The target is a HIT family protein from Spirochaetota: METIFTKIRDGAIPSVKLHQDELCFVILDINPVNKGHALVISNEPYPTLADCPVETLAHMMDVVQRTDAKLREVLSCEATNIVINNGEASGQEVALLHIHVIPRHRGDQKHIHLTKEQYAEGEMARLGTTLEF

The starting binder is a nanobody, numbered sequentially along its chain: QVQLVESGGGLVQPGGSLRLSCAASGIIFSRYIAGWYRQAPGKQRELVARSYPGGVTEYADSVKGRFTISRDNDKSTVYLQMNSLKPEDTAVYYCNISNYSDSWFGPGSSWGQGTQVTVSS

Predicted starting complex, target first:
Amino acid sequence: METIFTKIRDGAIPSVKLHQDELCFVILDINPVNKGHALVISNEPYPTLADCPVETLAHMMDVVQRTDAKLREVLSCEATNIVINNGEASGQEVALLHIHVIPRHRGDQKHIHLTKEQYAEGEMARLGTTLEF
Amino acid sequence: QVQLVESGGGLVQPGGSLRLSCAASGIIFSRYIAGWYRQAPGKQRELVARSYPGGVTEYADSVKGRFTISRDNDKSTVYLQMNSLKPEDTAVYYCNISNYSDSWFGPGSSWGQGTQVTVSS
Repeated sequence: METIFTKIRDGAIPSVKLHQDELCFVILDINPVNKGHALVISNEPYPTLADCPVETLAHMMDVVQRTDAKLREVLSCEATNIVINNGEASGQEVALLHIHVIPRHRGDQKHIHLTKEQYAEGEMARLGTTLEF
Repeated sequence: QVQLVESGGGLVQPGGSLRLSCAASGIIFSRYIAGWYRQAPGKQRELVARSYPGGVTEYADSVKGRFTISRDNDKSTVYLQMNSLKPEDTAVYYCNISNYSDSWFGPGSSWGQGTQVTVSS
């Protein structure tokens, strides 16, 4: 399957790559939330988290950890958001597993405000029974 | 909110030329991938051309050498110059603005309403 990320992986279109190995690569987002916003992207075109083999996912999370450390060192950011959007309904625009690593600074005004739901009496406990695994 | 306004479509004879324009608002245009797609009746929408930030361009094989994509970042506009038009180029042409960013973080992929191009005698 060919996507914008597979073209970037193969050098067909330009990118700013921070890292590349046998399982994944890291680039800067061209429209960052904050400067240094990075993407950790699987080499194999797994559509979402659920499609990715556990060993590959574990490796990608190690790369995420290293990316986080590098951002904190270089940008002196105080925090990061690590985000994976899995499926179109969550806002995933490219159907190839990518993990956002977003540097955050005190006062950067990058807040997410979401409406929330409320459980009816007993509803949370009943749902919990069906979701247990 | 992103808005895309296409213009320049119409009826033209084989061998003729048309220039499509797509003006964008609500984004920092220079940071986005801008492209043209087309859809003929009963067919899937297909890529025609893309313009990437930094000047890289990409074309479908069927239009290479005949079509040229360009952009004017100051006017937030992407153009498609279509020369040597053929009946098989008849389709609705759509402007597209996109990037790597998921729509959870802000505007993702956006499409224009489309402009009809008809190539016939």

Every structure and every effect of a mutation described here is predicted by computer, not measured.

Q: In round 1, what is the likely effect of Y100->N + D102->Y, both in the binder's CDR3?

A: Likely a loss in binding. The pair removes an aromatic ring at 100 and replaces a charge with a ring at 102. Neither version docks convincingly, so contacts cannot explain the result. The starting sequence remains the working design.

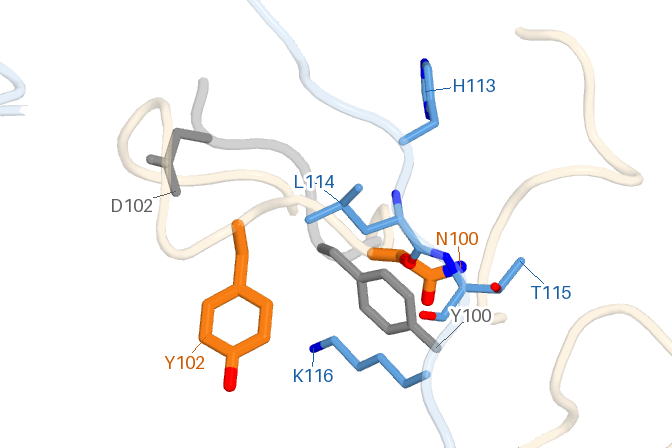
Y100->N + D102->Y near target H113, L114, T115 and K116, with the old binder laid onto the new pose (old side chains gray, new ones orange, target residues blue). These views use one predicted model apiece and draw its polar contacts as dashes; a bond that most other predictions lack is treated as absent in the text.

Q: Does Y52->M + S103->D, in CDR2 and CDR3 respectively, make this a weaker binder?

A: Yes, it is predicted to be weaker. A flexible side chain replaces a ring and a negative charge is added, but there is still no dependable binding geometry to interpret. Both are dropped.

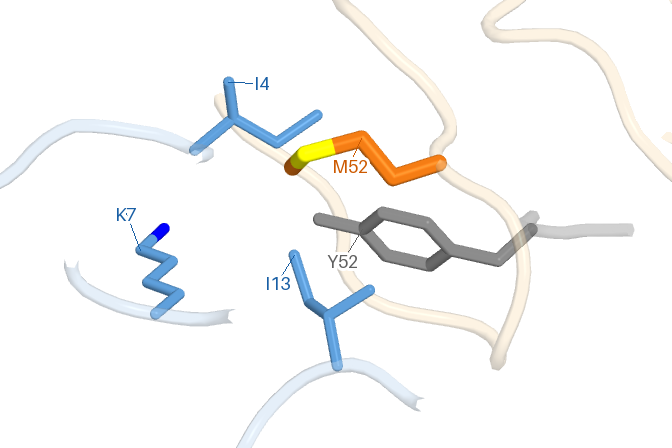
Y52->M with target I4, K7 and I13.

Q: State whether I33->R + P53->S + Y100->R, one mutation in each CDR, is favourable or unfavourable for binding.

A: Unfavourable, by prediction. Two hydrophobic side chains become positively charged and a rigid proline is lost. The binder's placement stays uncertain, leaving the cause unknown and the working design unchanged.

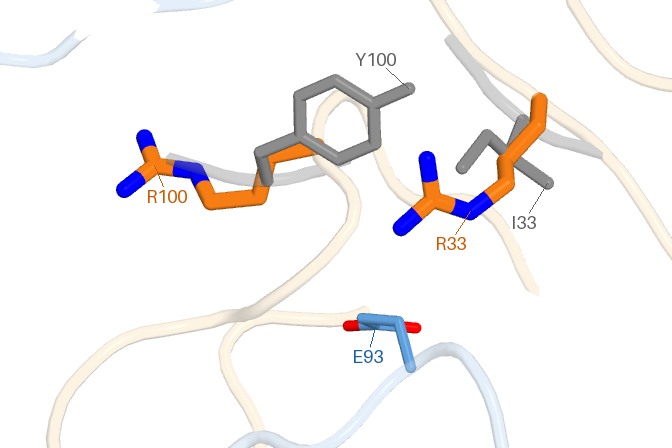
Y100->R + I33->R with target E93, the old binder laid onto the new pose.

Q: What is the likely effect of Y100->D + S103->Y in CDR3?

A: Likely a loss in binding, with no trustworthy pose to explain it. All three variants that replace Y100 have fared worse, although each carries other mutations too. The starting sequence stays.

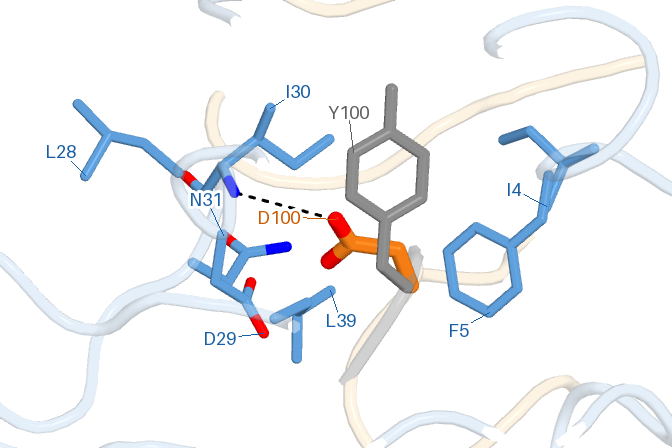
Y100->D with target I4, F5, L28, D29, I30, N31 and L39.

Q: Would R31->S + P53->W + N99->S, in CDR1, CDR2 and CDR3, weaken binding?

A: No, predicted binding is far stronger, and a credible pose appears. The binder's W53 lies against target I4, I13 and I30 and hydrogen-bonds to the backbone of P14. Binder S31 rests on target I30 and bonds through its backbone to target N31, which also makes a hydrogen bond with binder S99.

Tryptophan plausibly suits this spot because its broad ring covers the isoleucines while its NH can reach a backbone carbonyl. The three mutations arrive together, however, so none earns the credit alone. All enter the working design.

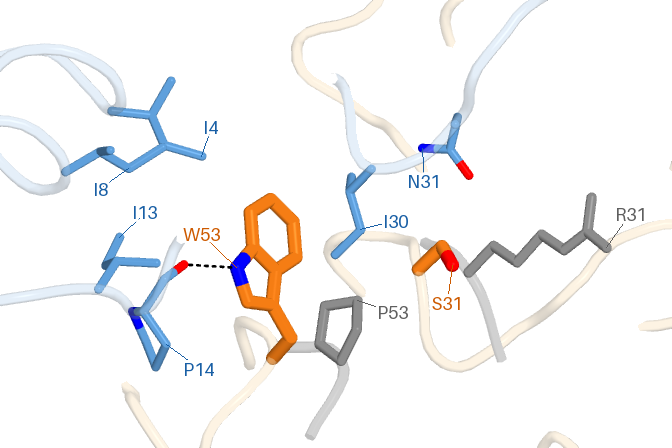
P53->W + R31->S with target I4, I8, I13, P14, I30 and N31.

Q: State whether S31->R + Y100->E, in CDR1 and CDR3, is favourable or unfavourable.

A: It is computed to be unfavourable. The binder's Y100 fills a largely hydrophobic patch formed by target I4, F5, I8, D29, I30 and L39, and hydrogen-bonds to the I30 backbone. E100 keeps that bond but packs only against I30, and brings its negative charge close to D29. Lost burial and repulsion probably both hurt.

Binder R31 keeps the backbone bond to target N31 and leans on that residue instead of I30. Binder Y52 also trades its hydrogen bond to target K7 for simple packing. Neither mutation is kept.

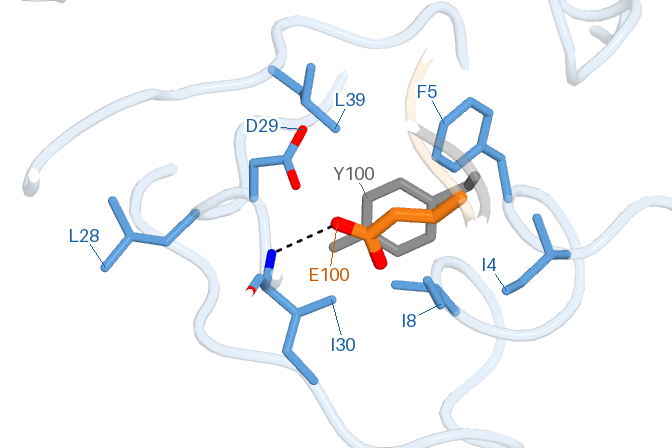
Y100->E with target I4, F5, I8, L28, D29, I30 and L39.

Q: What is the likely effect of S101->T + G108->P, both in CDR3?

A: Likely a gain in binding. The binder's G108 only grazes target E93, whereas P108 packs against it. T101 gives up the serine's hydrogen bond to target D29 and just brushes target N31 and E93, and binder S103 loses a hydrogen bond to E93.

The contacts alone hardly explain a gain. One possibility is that proline and the branched threonine stiffen the loop in a useful shape. Both join the working design.

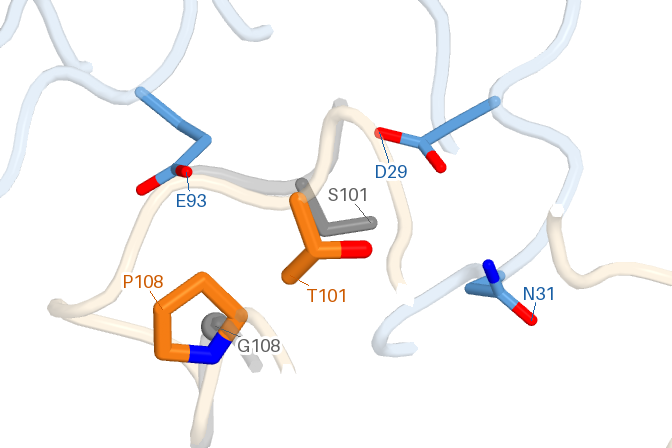
S101->T + G108->P with target D29, N31 and E93.

Q: Is the binder weaker with V56->Q + S99->T, in CDR2 and CDR3?

A: Yes, much weaker in the prediction. Binder V56 sits on target I13, while the longer, polar Q56 merely skims A12 and P14. T99 loses the serine's hydrogen bond to target N31 and makes only glancing contacts.

Elsewhere, binder S31 loses its backbone bond to target N31, and binder Y52 leaves target I4. New contacts, from binder T101 to target N31 and binder W104 to target V83, apparently do not compensate. Reduced cover of the isoleucines may matter, as may the extra methyl at 99. The pair is discarded.

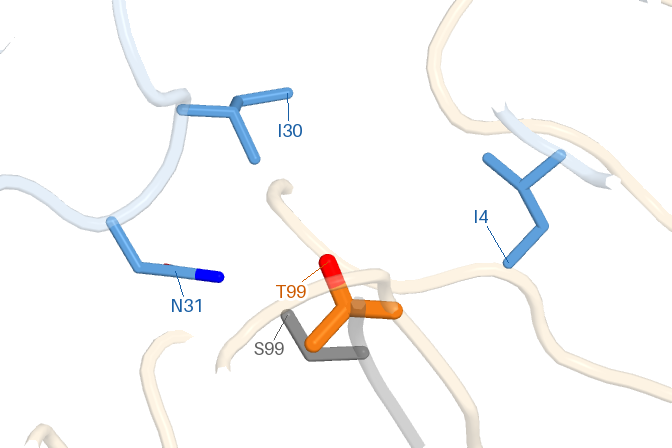
S99->T with target I4, I30 and N31.

Q: State whether E58->R + D102->E, in CDR2 and CDR3, helps or harms binding.

A: It is predicted to harm it greatly, and no reliable pose survives. Binder E58 forms a salt bridge with target K7, which arginine would be expected to repel. Binder D102 nestles among target N85, G91, Q92 and H98, hydrogen-bonding to N85, H98, H100 and the E93 backbone. Glutamate keeps the charge but may be one carbon too long for that network. Either mutation could be responsible, and neither is retained.

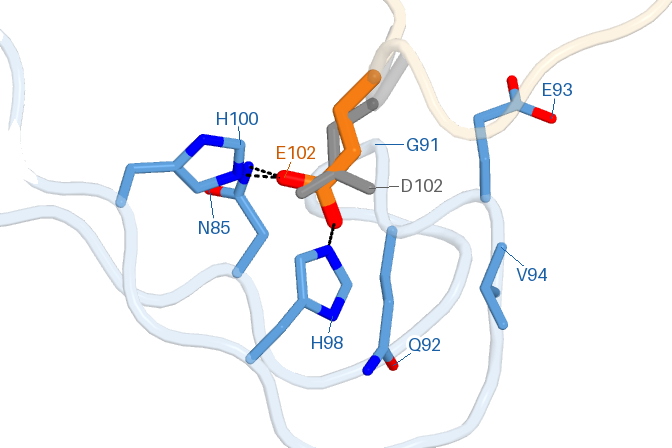
D102->E with target N85, G91, Q92, E93, V94, H98 and H100.

Q: What is the likely effect of E58->D + W104->I, in CDR2 and CDR3?

A: Likely a gain in binding. Binder D58 preserves the salt bridge with target K7 on a shorter side chain. Binder W104 packs against target I112 and L114, while the smaller I104 settles against N85 instead. Binder S99 loses its hydrogen bond to target N31, so that bond appears dispensable.

A compact residue at 104 may let CDR3 seat more comfortably, but the contacts do not settle which mutation helps. Both are carried forward.

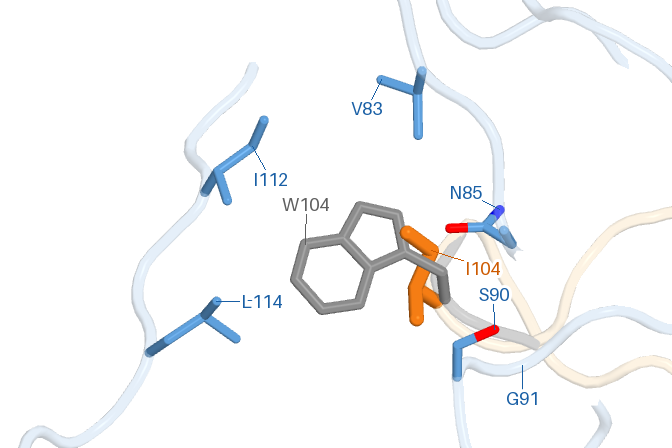
W104->I with target V83, N85, S90, G91, I112 and L114.

Q: Does I33->F + Y52->R + S103->R, spanning all three CDRs, give a weaker binder?

A: Yes, the modelled binder is far weaker and no longer docks with any certainty. In the working design, I33 touches target I4, Y52 covers target I4 and I13 while hydrogen-bonding to K7, and S103 pairs backbone to backbone with target G91.

Arginine at 52 would put a positive charge beside a lysine and two isoleucines, and the bulkier residues at 33 and 103 may crowd their neighbours. These explanations cannot be separated, and all three mutations are dropped.

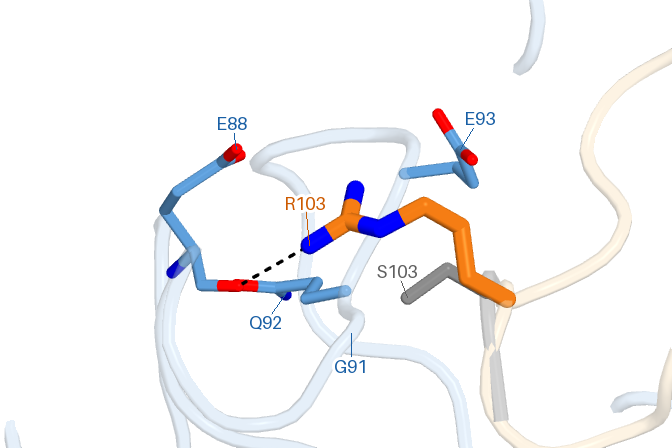
S103->R with target E88, G91, Q92 and E93.

Q: State whether Y52->M + Y100->M + D102->T, in CDR2 and CDR3, is favourable or unfavourable.

A: Strongly unfavourable, as computed, with no credible pose left. Methionine is hydrophobic, but lacks the flat ring and hydroxyl with which binder Y52 and Y100 both pack and hydrogen-bond. Threonine at 102 is uncharged and probably cannot reproduce the aspartate's bonds to target N85, H98 and H100. Three well-connected residues go at once, so their shares are unknown. The working design stands.

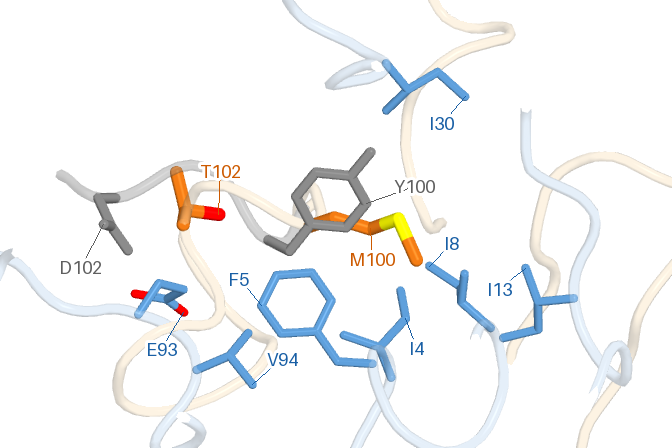
Y100->M + D102->T with target I4, F5, I8, I13, I30, E93 and V94, the variant laid onto the earlier design's pose.

Q: What is the likely effect of W53->F + Y100->F, in CDR2 and CDR3?

A: Likely a large loss in binding. Binder W53 packs against target I4, I13, P14 and I30 and bonds to the P14 backbone, whereas F53 only grazes I13 and P14. F100 keeps all the tyrosine's packing partners but, lacking the hydroxyl, loses the bond to the target's I30 backbone.

Binder Y32 also leaves target N31, and binder Y52 swaps its hydrogen bond to target K7 for packing. Binder R50 moves away from the like-charged K7, evidently too small a relief. Aromatic character alone seems insufficient for this pair of positions, and both mutations are rejected.

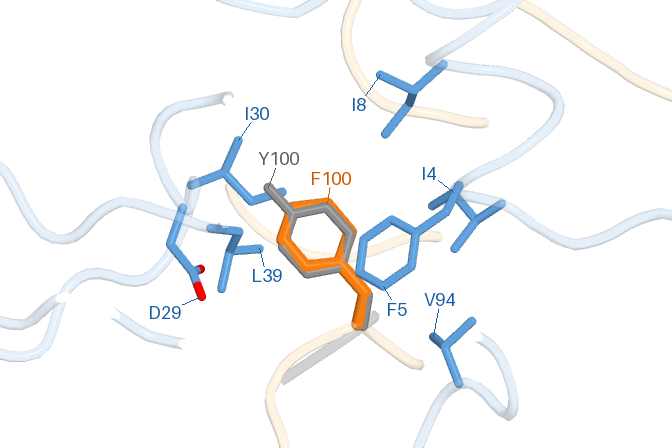
Y100->F with target I4, F5, I8, D29, I30, L39 and V94.

Q: Would S31->N + S99->N + T101->G, in CDR1 and CDR3, make binding weaker?

A: Yes, weaker binding is predicted. The binder's new N31 still packs on target I30, but bonds to that residue's backbone in place of the serine's backbone bond to target N31. Binder positions 99 and 101 make only light contact before and after.

Further off, binder Y52 loses its hydrogen bond to target K7, binder R50 draws away from K7, and binder D102 stops packing on target Q92. Glycine may loosen CDR3, though the contacts single out no cause. The working design is unchanged.

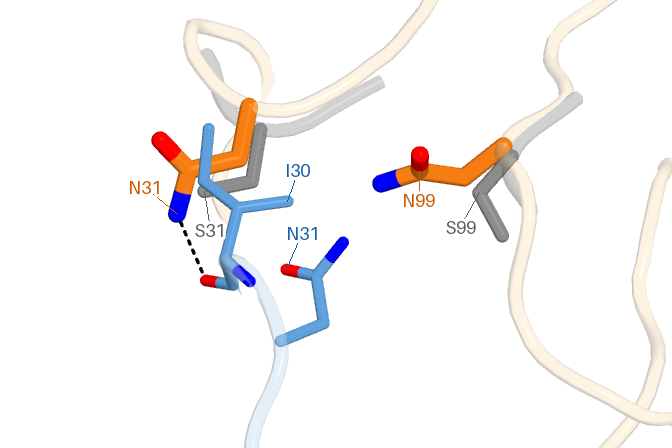
Binder S31->N + S99->N with target I30 and N31.

Q: State whether Y32->M + Y52->R + D102->T, one in each CDR, favours binding.

A: It is predicted to be very unfavourable, and the pose becomes unreliable. The mutations remove the binder's Y32 ring from target N31, Y52 from target I4, K7 and I13, and the D102 carboxylate from the target's histidine pocket. Y52->R and D102->T have each appeared in another large loss, which casts suspicion on both without isolating either. None is kept.

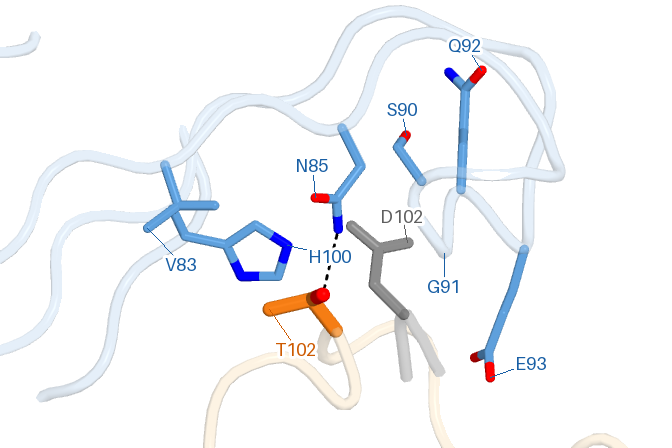
D102->T with target V83, N85, S90, G91, Q92, E93 and H100.

The best design overall carries R31->S + P53->W + E58->D + N99->S + S101->T + W104->I + G108->P. It is predicted to bind far better than the start, with moderate confidence in its interface.

Its sequence is: QVQLVESGGGLVQPGGSLRLSCAASGIIFSSYIAGWYRQAPGKQRELVARSYWGGVTDYADSVKGRFTISRDNDKSTVYLQMNSLKPEDTAVYYCNISSYTDSIFGPPSSWGQGTQVTVSS

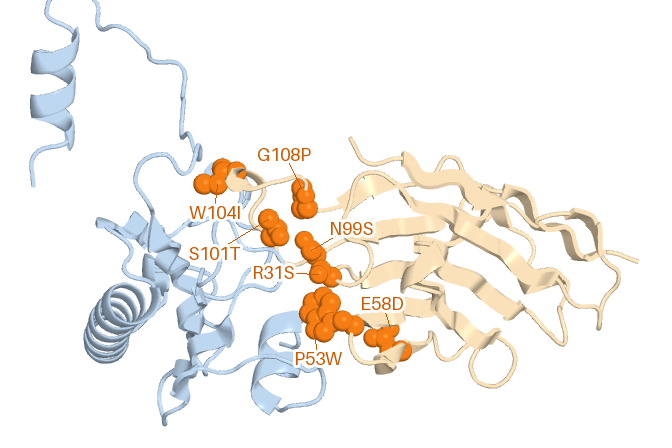
The whole final complex, with the target pale blue, the binder pale orange and the side chains that differ from the start as orange spheres.

Q: What does this target want from a binder?

A: The predictions favour large rings that also hydrogen-bond, laid over the hydrophobic surface around target I4, F5, I8, I13 and I30. Binder Y100 and W53 each anchor to the target's backbone there, Y52 reaches target K7, and binder I33 and V56 add compact hydrophobic cover. They also favour a short acid at binder 102 for target N85, H98 and H100, and an acid at binder 58 for target K7.

Around these anchors, the preferred binder has small serines at 31, 99 and 103, Y32 against target N31, and T101, I104 and P108 in CDR3. Binder F105, never varied, packs on target V33, V83, H100 and I102.

The predictions argue against positive charge facing target K7, an acid at binder 100 beside target D29, a longer or neutral residue at binder 102, and replacing the anchoring rings with phenylalanine or methionine. Because every round combines mutations, each single-position preference remains an inference.